Shaping a nanobody against a zinc-dependent peptidase

A largely helical protein surface that mixes aromatic, aliphatic and acidic side chains poses a chemical problem: a binder must cover its oily parts without stranding its charges away from water. Here that surface belongs to a zinc-dependent peptidase from the Pseudomonas syringae group, and the binder is a 125-residue nanobody. All structures and binding effects below are computed, not observed.

Target sequence, possibly a single domain: ASIMHSAFDDLNRQLDLNPDAETTIDPYAAQDAAEFFAVTSEYFFSAPDLLHASYPAVYDQLKAFYRQDTLARLKALQEQDPAYKDTD

Starting nanobody: EVQLLESGGGLVQPGGSLRLSCAASGRLFDNDPTGWFRQAPGKGREFVATIIVALDFTYYGDSVKGRFTISRDNSKNTAYLQMNSLRAEDTAVYYCAAVDNGFGSLSSPDTYSYWGQGTQVTVSS

Predicted complex (target, then binder):
């Protein structure tokens, strides 16, 4: 099975065992594999740290797929947080 | 700037098989989702199958699961839909579609930007 299908099956298994499970990834992604792709892509661009925490292999696939390292970009922006301006 | 052209449709008896082809002109990358939809008279477009080669990902509509297989031959820049165990309810115009630089539900026609002109499949005894 592909990495995407394996992660989709894993999310479904967690929700089947406990429908009230607090998953980091929106449970809507478990509706079907086509939605899983759409939702994980959305996380990849808008909240890559959350995607990487939950499904690091999916993140790595999407990094290669979209040819971007959105997690690295987020971390670089966080290092420029205004809190460092106290040293001026 | 991808143009898609379907072929391989025709008249077939129930239980028969057909293979549809979708030839792409221009660039069609391994990471461009490619799908098949169908439209029967008086109905909206129904999702059939989708493939993303770069992710080793395929997905099928419930009505065709187990009978249809989507594949792609990158050397020919062509996607295929192998249709086995055909039934009368499979009669429709079949459309090939591709996504352009976006993402969304792969089973939704709104996700796809490029569309072919369609090829007729008729399953009749």
């Amino acid at each position: 099975a592909s990495i995407m299908h394996s992660a989709f099956d894993d999310l479904n298994r967690q929700l089947d065992l406990n429908p009230d499970a607090e998953t980091t990834i929106d449970p809507y992604a478990a509706q079907d594999a086509a939605e899983f792709f759409a939702v994980t892509s959305e996380y990849f661009f808008s909240a890559p740290d959350l995607l990487h925490a939950s499904y690091p292999a999916v993140y790595d696939q999407l990094k290669a797929f979209y040819r971007q390292d959105t997690l690295a970009r987020l971390k670089a922006l966080q290092e420029q947080d205004p809190a460092y301006k106290d040293t001026d | 700037e991808v143009q898609l052209l379907e072929s391989g449709g025709g008249l077939v008896q129930p239980g028969g098989s057909l293979r549809l082809s979708c030839a792409a002109s221009g660039r069609l990358f391994d990471n461009d989702p490619t799908g098949w939809f169908r439209q029967a008279p008086g109905k909206g477009r129904e999702f059939v199958a989708t493939i993303i080669v770069a992710l080793d990902f395929t997905y099928y509509g419930d009505s065709v699961k187990g009978r249809f297989t989507i594949s792609r031959d990158n050397s020919k820049n062509t996607a295929y839909l192998q249709m086995n165990s055909l039934r009368a309810e499979d009669t429709a115009v079949y459309y090939c579609a591709a996504v352009d630089n976006g993402f969304g539900s792969l089973s939704s026609p709104d996700t796809y930007s490029y569309w072919g002109q369609g090829t007729q499949v008729t399953v009749s005894s």

Numbering is sequential along each chain and follows no antibody scheme. Each variant makes one substitution in the incumbent, the best nanobody so far.

1. Problem: Y59 in CDR2 rests against target D32, A33 and A34. Is the predicted effect of Y59M on affinity enhancing, neutral or detrimental? Solution: Strongly enhancing, and Y59M is carried forward. M59 keeps both alanine contacts and leaves D32, while binder F57 gains target F36 and F37. The slimmer, flexible side chain may let the loop settle closer.

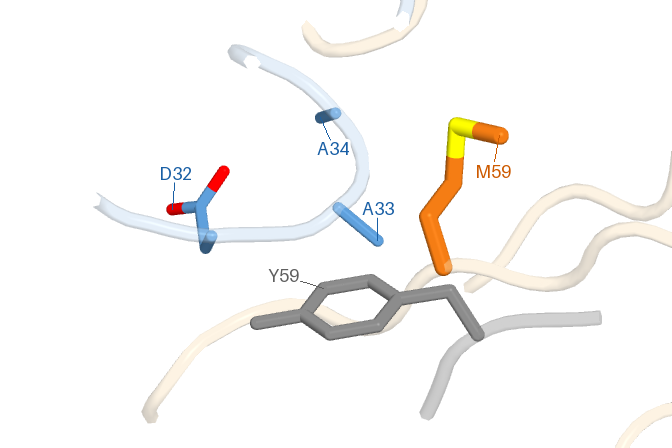
Y59M beside target D32, A33 and A34, with the old side chain gray, the new one orange and target residues blue. Only one of the repeated predictions is pictured each time, with dashes for its possible hydrogen bonds; the discussion ignores those that don't recur across predictions.

2. Problem: G102 in CDR3 has no steady target contact. Is the G102P variant predicted to bind less well than the incumbent? Solution: No, better binding is predicted, and G102P is kept. P102 meets target F65 and binder S105 hydrogen-bonds to target E35, although binder F103 loses target Y66. Proline probably adds nonpolar surface while stiffening the loop.

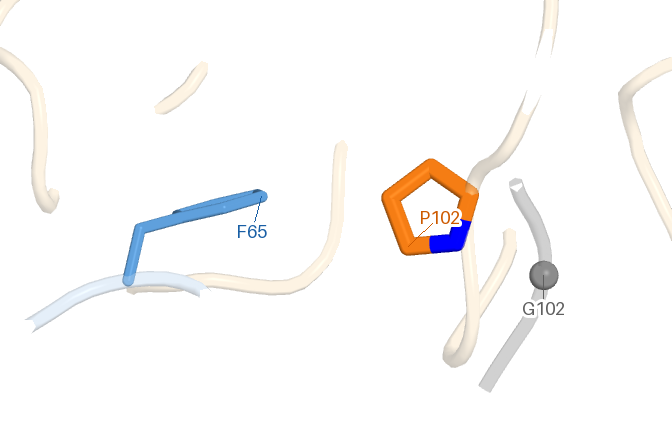
G102P beside target F65.

3. Problem: N31 in CDR1 touches target F65 and hydrogen-bonds to its backbone. Does N31R strengthen the binder's hold? Solution: No, predicted binding stays roughly where it was, and the incumbent stands. R31 still touches F65, but loses the hydrogen bond and brings its positive charge near target R67, apparently at little net cost.

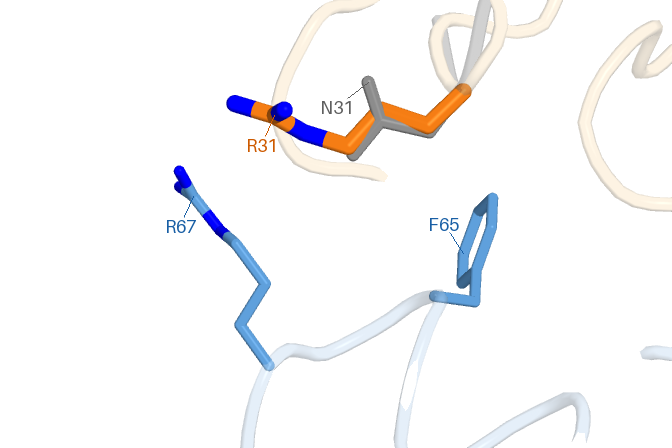
N31R beside target F65 and R67.

4. Problem: I52 in CDR2 lies against target F37 and F65. Would I52T be a step backward? Solution: Yes, predicted binding worsens sharply, so I52 stays. The variant cannot be placed reliably on the target. Smaller and more polar, threonine probably covers the two rings poorly.

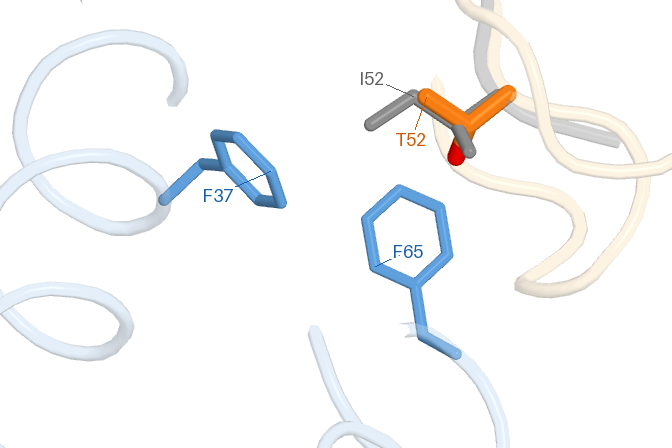
I52T overlaid on the incumbent's pose, with target F37 and F65.

5. Problem: M59 in CDR2 contacts target A33 and A34. In which direction, if any, does the reversion M59Y move binding? Solution: Steeply downward in the prediction, so M59 remains. Tyrosine regains target D32, while binder L55 loses target M4. This echoes the first variant and suggests that the bulky ring hinders the seating of CDR2.

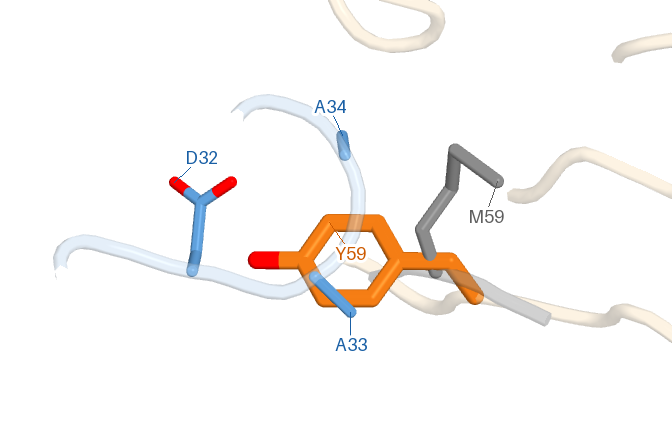
M59Y beside target D32, A33 and A34.

6. Problem: Binder N31 contacts target F65 and bonds to its backbone. Is N31T enhancing, neutral or detrimental for affinity? Solution: Neutral, as modelled, and the incumbent is unchanged. T31 keeps the contact without the hydrogen bond, which suggests that the bond contributes little.

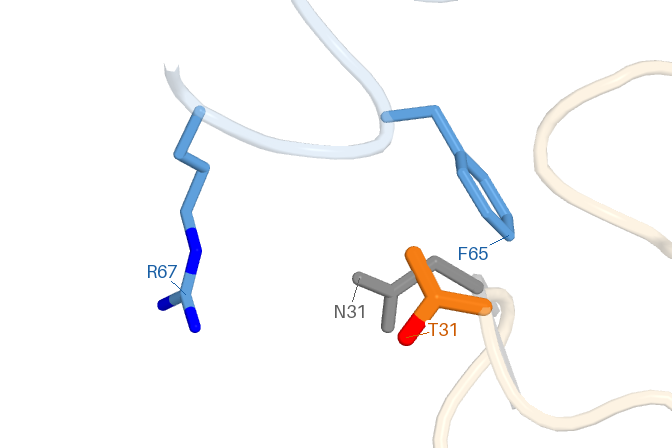
N31T beside target F65 and R67.

7. Problem: L106 in CDR3 leans on target F37. Would the L106W variant be expected to bind less well? Solution: Yes, much weaker binding is expected, and L106 is retained. No dependable binding geometry emerges. Tryptophan's rigid double ring may be too large for the space that leucine fills.

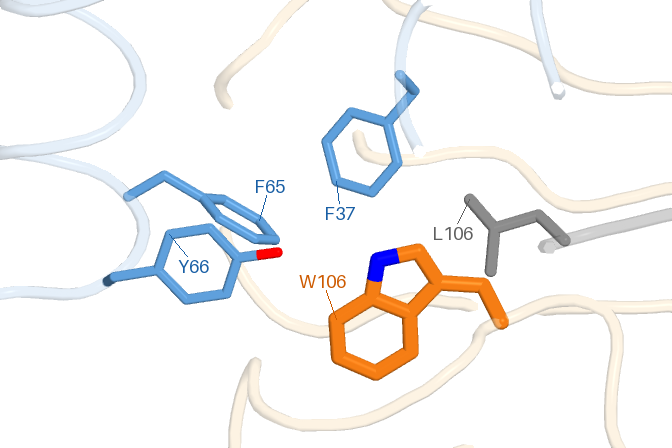
L106W beside target F37, F65 and Y66.

8. Problem: L55 in CDR2 nestles among target M4, F37, Q61 and F65. Does L55G strengthen the binder's grip? Solution: No, predicted binding gets far weaker, and the substitution is dropped. The variant's placement is uncertain. Removing the side chain probably empties a mostly nonpolar hollow and may loosen the loop.

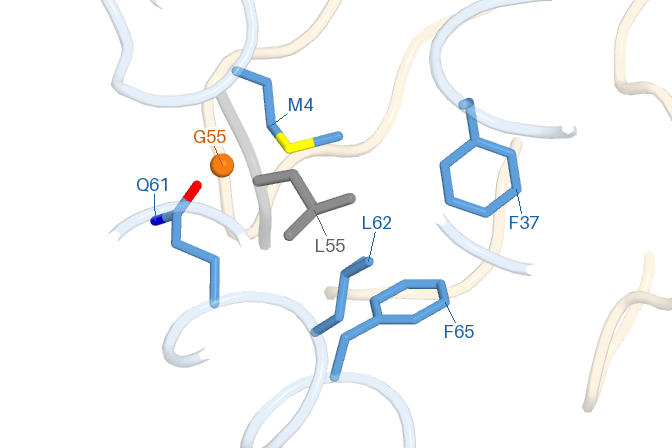
L55G overlaid on the incumbent's pose, with target M4, F37, Q61, L62 and F65.

9. Problem: Binder L55 still sits among target M4, F37, Q61 and F65. Would L55Y be a step backward? Solution: Yes, computed binding worsens greatly, so leucine stays. Again no convincing complex forms. Together with the glycine result, this suggests a hollow that needs filling but cannot accept a long ring with a polar tip.

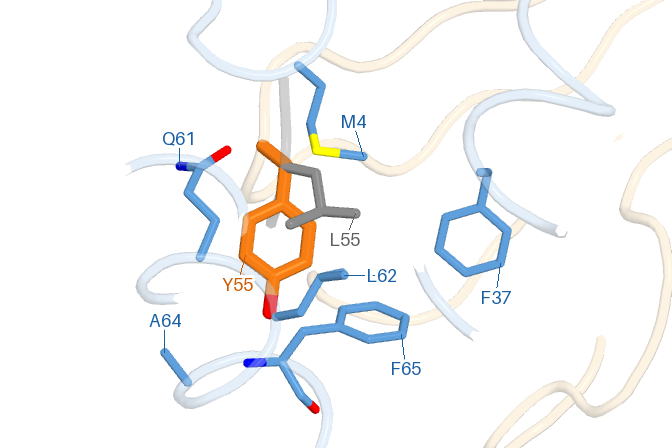
L55Y overlaid on the incumbent's pose, with target M4, F37, Q61, L62, A64 and F65.

10. Problem: P33 in CDR1 makes no lasting contact with the target. Which way, if any, does P33A shift binding? Solution: Upward: predicted binding improves, and this variant becomes the incumbent. The new alanine makes no lasting contact either, so contacts do not explain the gain. Releasing proline's backbone constraint might help the neighbouring loops settle.

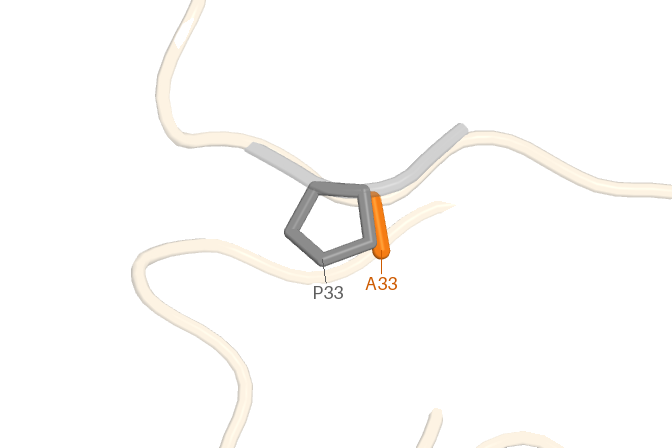
P33A in the binder, with no target residue near enough to draw.

11. Problem: In the new incumbent, N31 retains its contact and hydrogen bond with target F65. Is N31R now enhancing, neutral or detrimental? Solution: Neutral again in the prediction, and it is not adopted. R31 loses the bond and touches both F65 and R67 of the target. Repulsion between the arginines may offset any added packing.

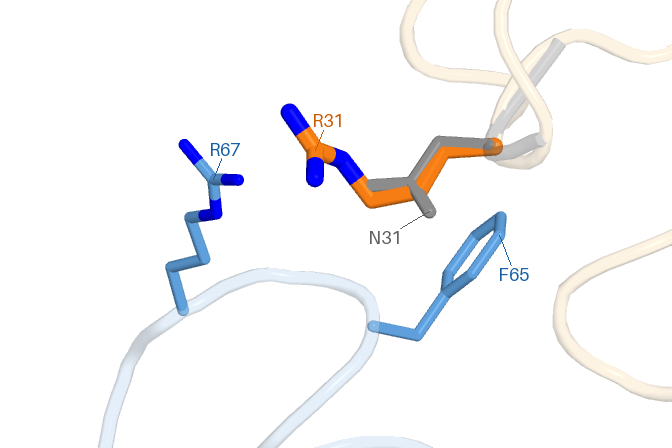
N31R beside target F65 and R67.

12. Problem: F57 in CDR2 spans target M4, H5, A33, F36 and F37. Would poorer binding be expected from F57D? Solution: Yes, far weaker binding is predicted, and F57 stays. The variant finds no well-defined position. Aspartate removes the ring and would put a charge in a largely nonpolar patch, where shedding water is probably costly.

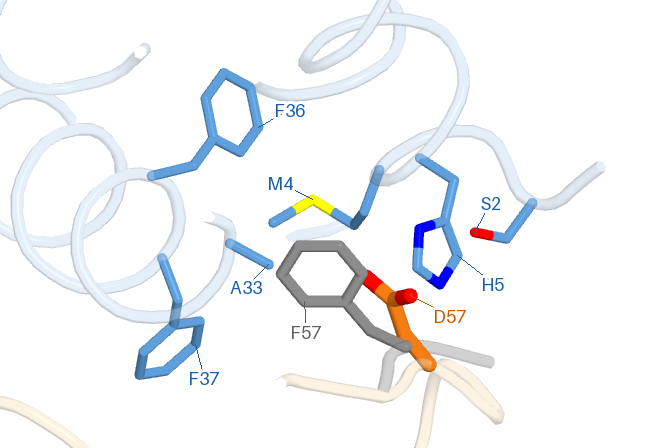
F57D overlaid on the incumbent's pose, with target S2, M4, H5, A33, F36 and F37.

13. Problem: P102 in CDR3 touches target F37 and F65, and its backbone hydrogen-bonds to target Y66. Does P102L tighten the binder's hold? Solution: No, modelled binding gets much weaker, so proline is kept. Leucine reaches both phenylalanines, but the hydrogen bond disappears and binder F103 loses target S41, E42 and F45. Proline therefore seems to set a loop shape that positions its neighbour.

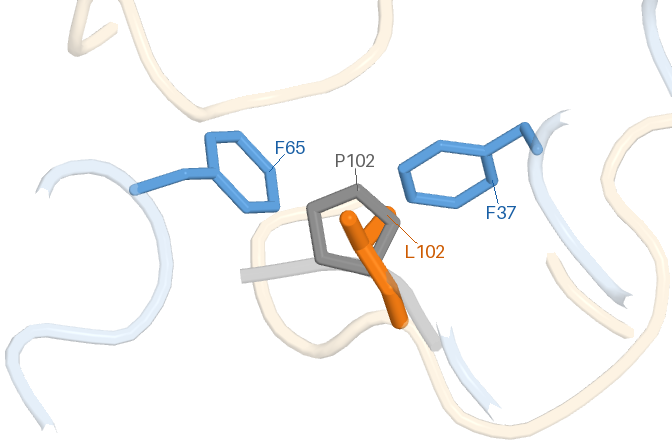
P102L beside target F37 and F65.

14. Problem: S105 in CDR3 now only grazes target E35 and A38. Would S105I be a step backward? Solution: No, the prediction is more like standing still, and serine remains. Isoleucine brushes the same residues just as lightly, probably burying too little surface to matter.

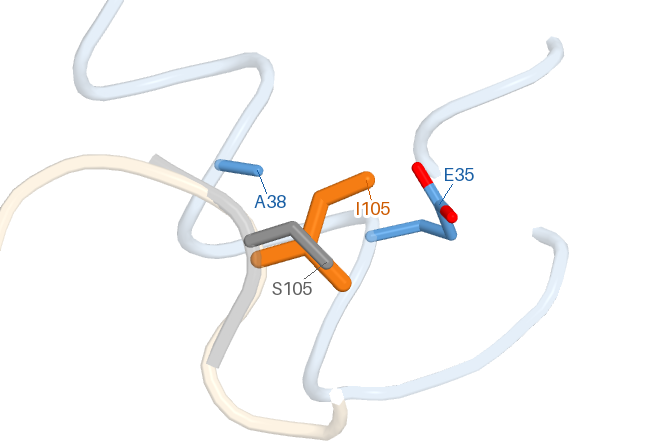
S105I beside target E35 and A38.

15. Problem: Binder F57 covers target M4, H5, A33, F36 and F37. In which direction, if any, does F57L move binding? Solution: Downward: predicted binding deteriorates greatly, and the incumbent holds. L57 keeps M4, H5 and F37 but misses A33 and F36. Binder L55 also loses target M4 and L62, and binder T58 loses a hydrogen bond to target H5. Hydrophobicity alone seems insufficient without the ring's breadth.

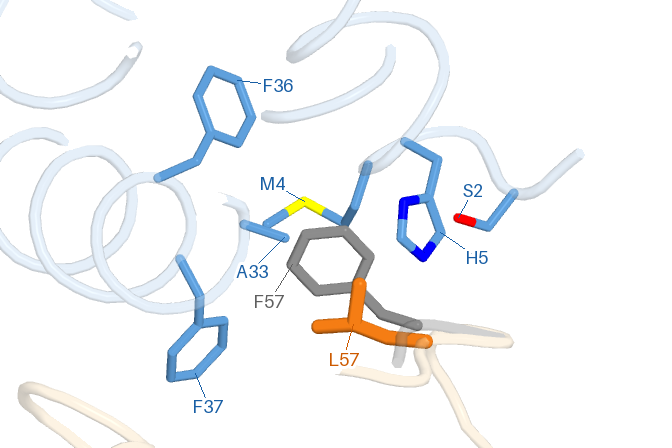
F57L beside target S2, M4, H5, A33, F36 and F37.

16. Problem: Binder N31 lies against target F65, bonded to its backbone. Is N31S enhancing, neutral or detrimental for affinity? Solution: Neutral, as computed, so N31 stays. Serine keeps the contact and gives up the bond, again suggesting a tolerant position.

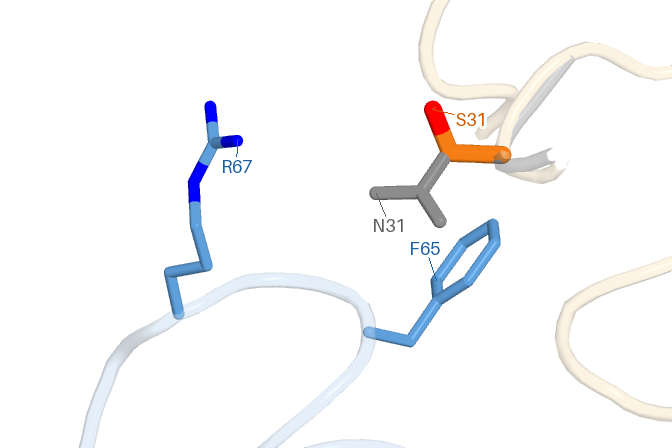
N31S beside target F65 and R67.

The best design overall carries Y59M, G102P and P33A. It is predicted to bind far better than the starting nanobody, and its interface is modelled with confidence.

Final sequence: EVQLLESGGGLVQPGGSLRLSCAASGRLFDNDATGWFRQAPGKGREFVATIIVALDFTMYGDSVKGRFTISRDNSKNTAYLQMNSLRAEDTAVYYCAAVDNPFGSLSSPDTYSYWGQGTQVTVSS

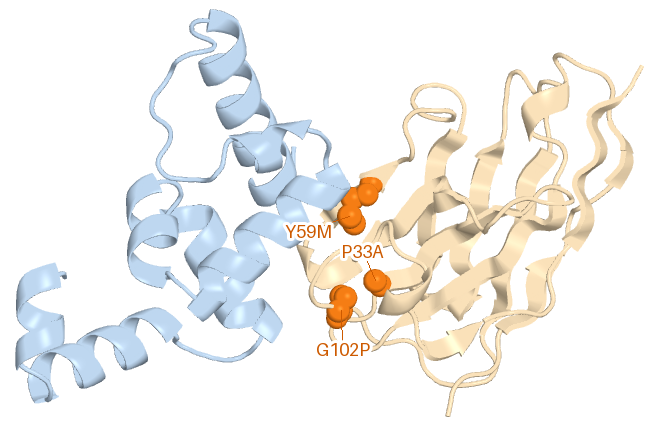
The whole final complex, with the target pale blue, the binder pale orange and the side chains from P33A, Y59M and G102P as orange spheres.

The predictions favor a binder that fits nonpolar side chains closely around target F37 and F65. CDR2 carries much of this interface, with isoleucine at 52, leucine at 55, a broad aromatic ring at 57 and flexible methionine at 59, while binder D56 and T58 hydrogen-bond to target S2 and H5. In CDR3 they favor proline at 102, which appears to hold F103 against target S41, E42 and F45, and a moderately sized leucine at 106. Alanine is preferred to proline at binder position 33, away from direct contact.

Binder positions 31 and 105 tolerate the substitutions tried but show no predicted gain. The changes to avoid, on these predictions, are added polarity or charge at 52 and 57, smaller side chains at 55 and 57, bulky rings at 55, 59 and 106, and loss of the proline at 102.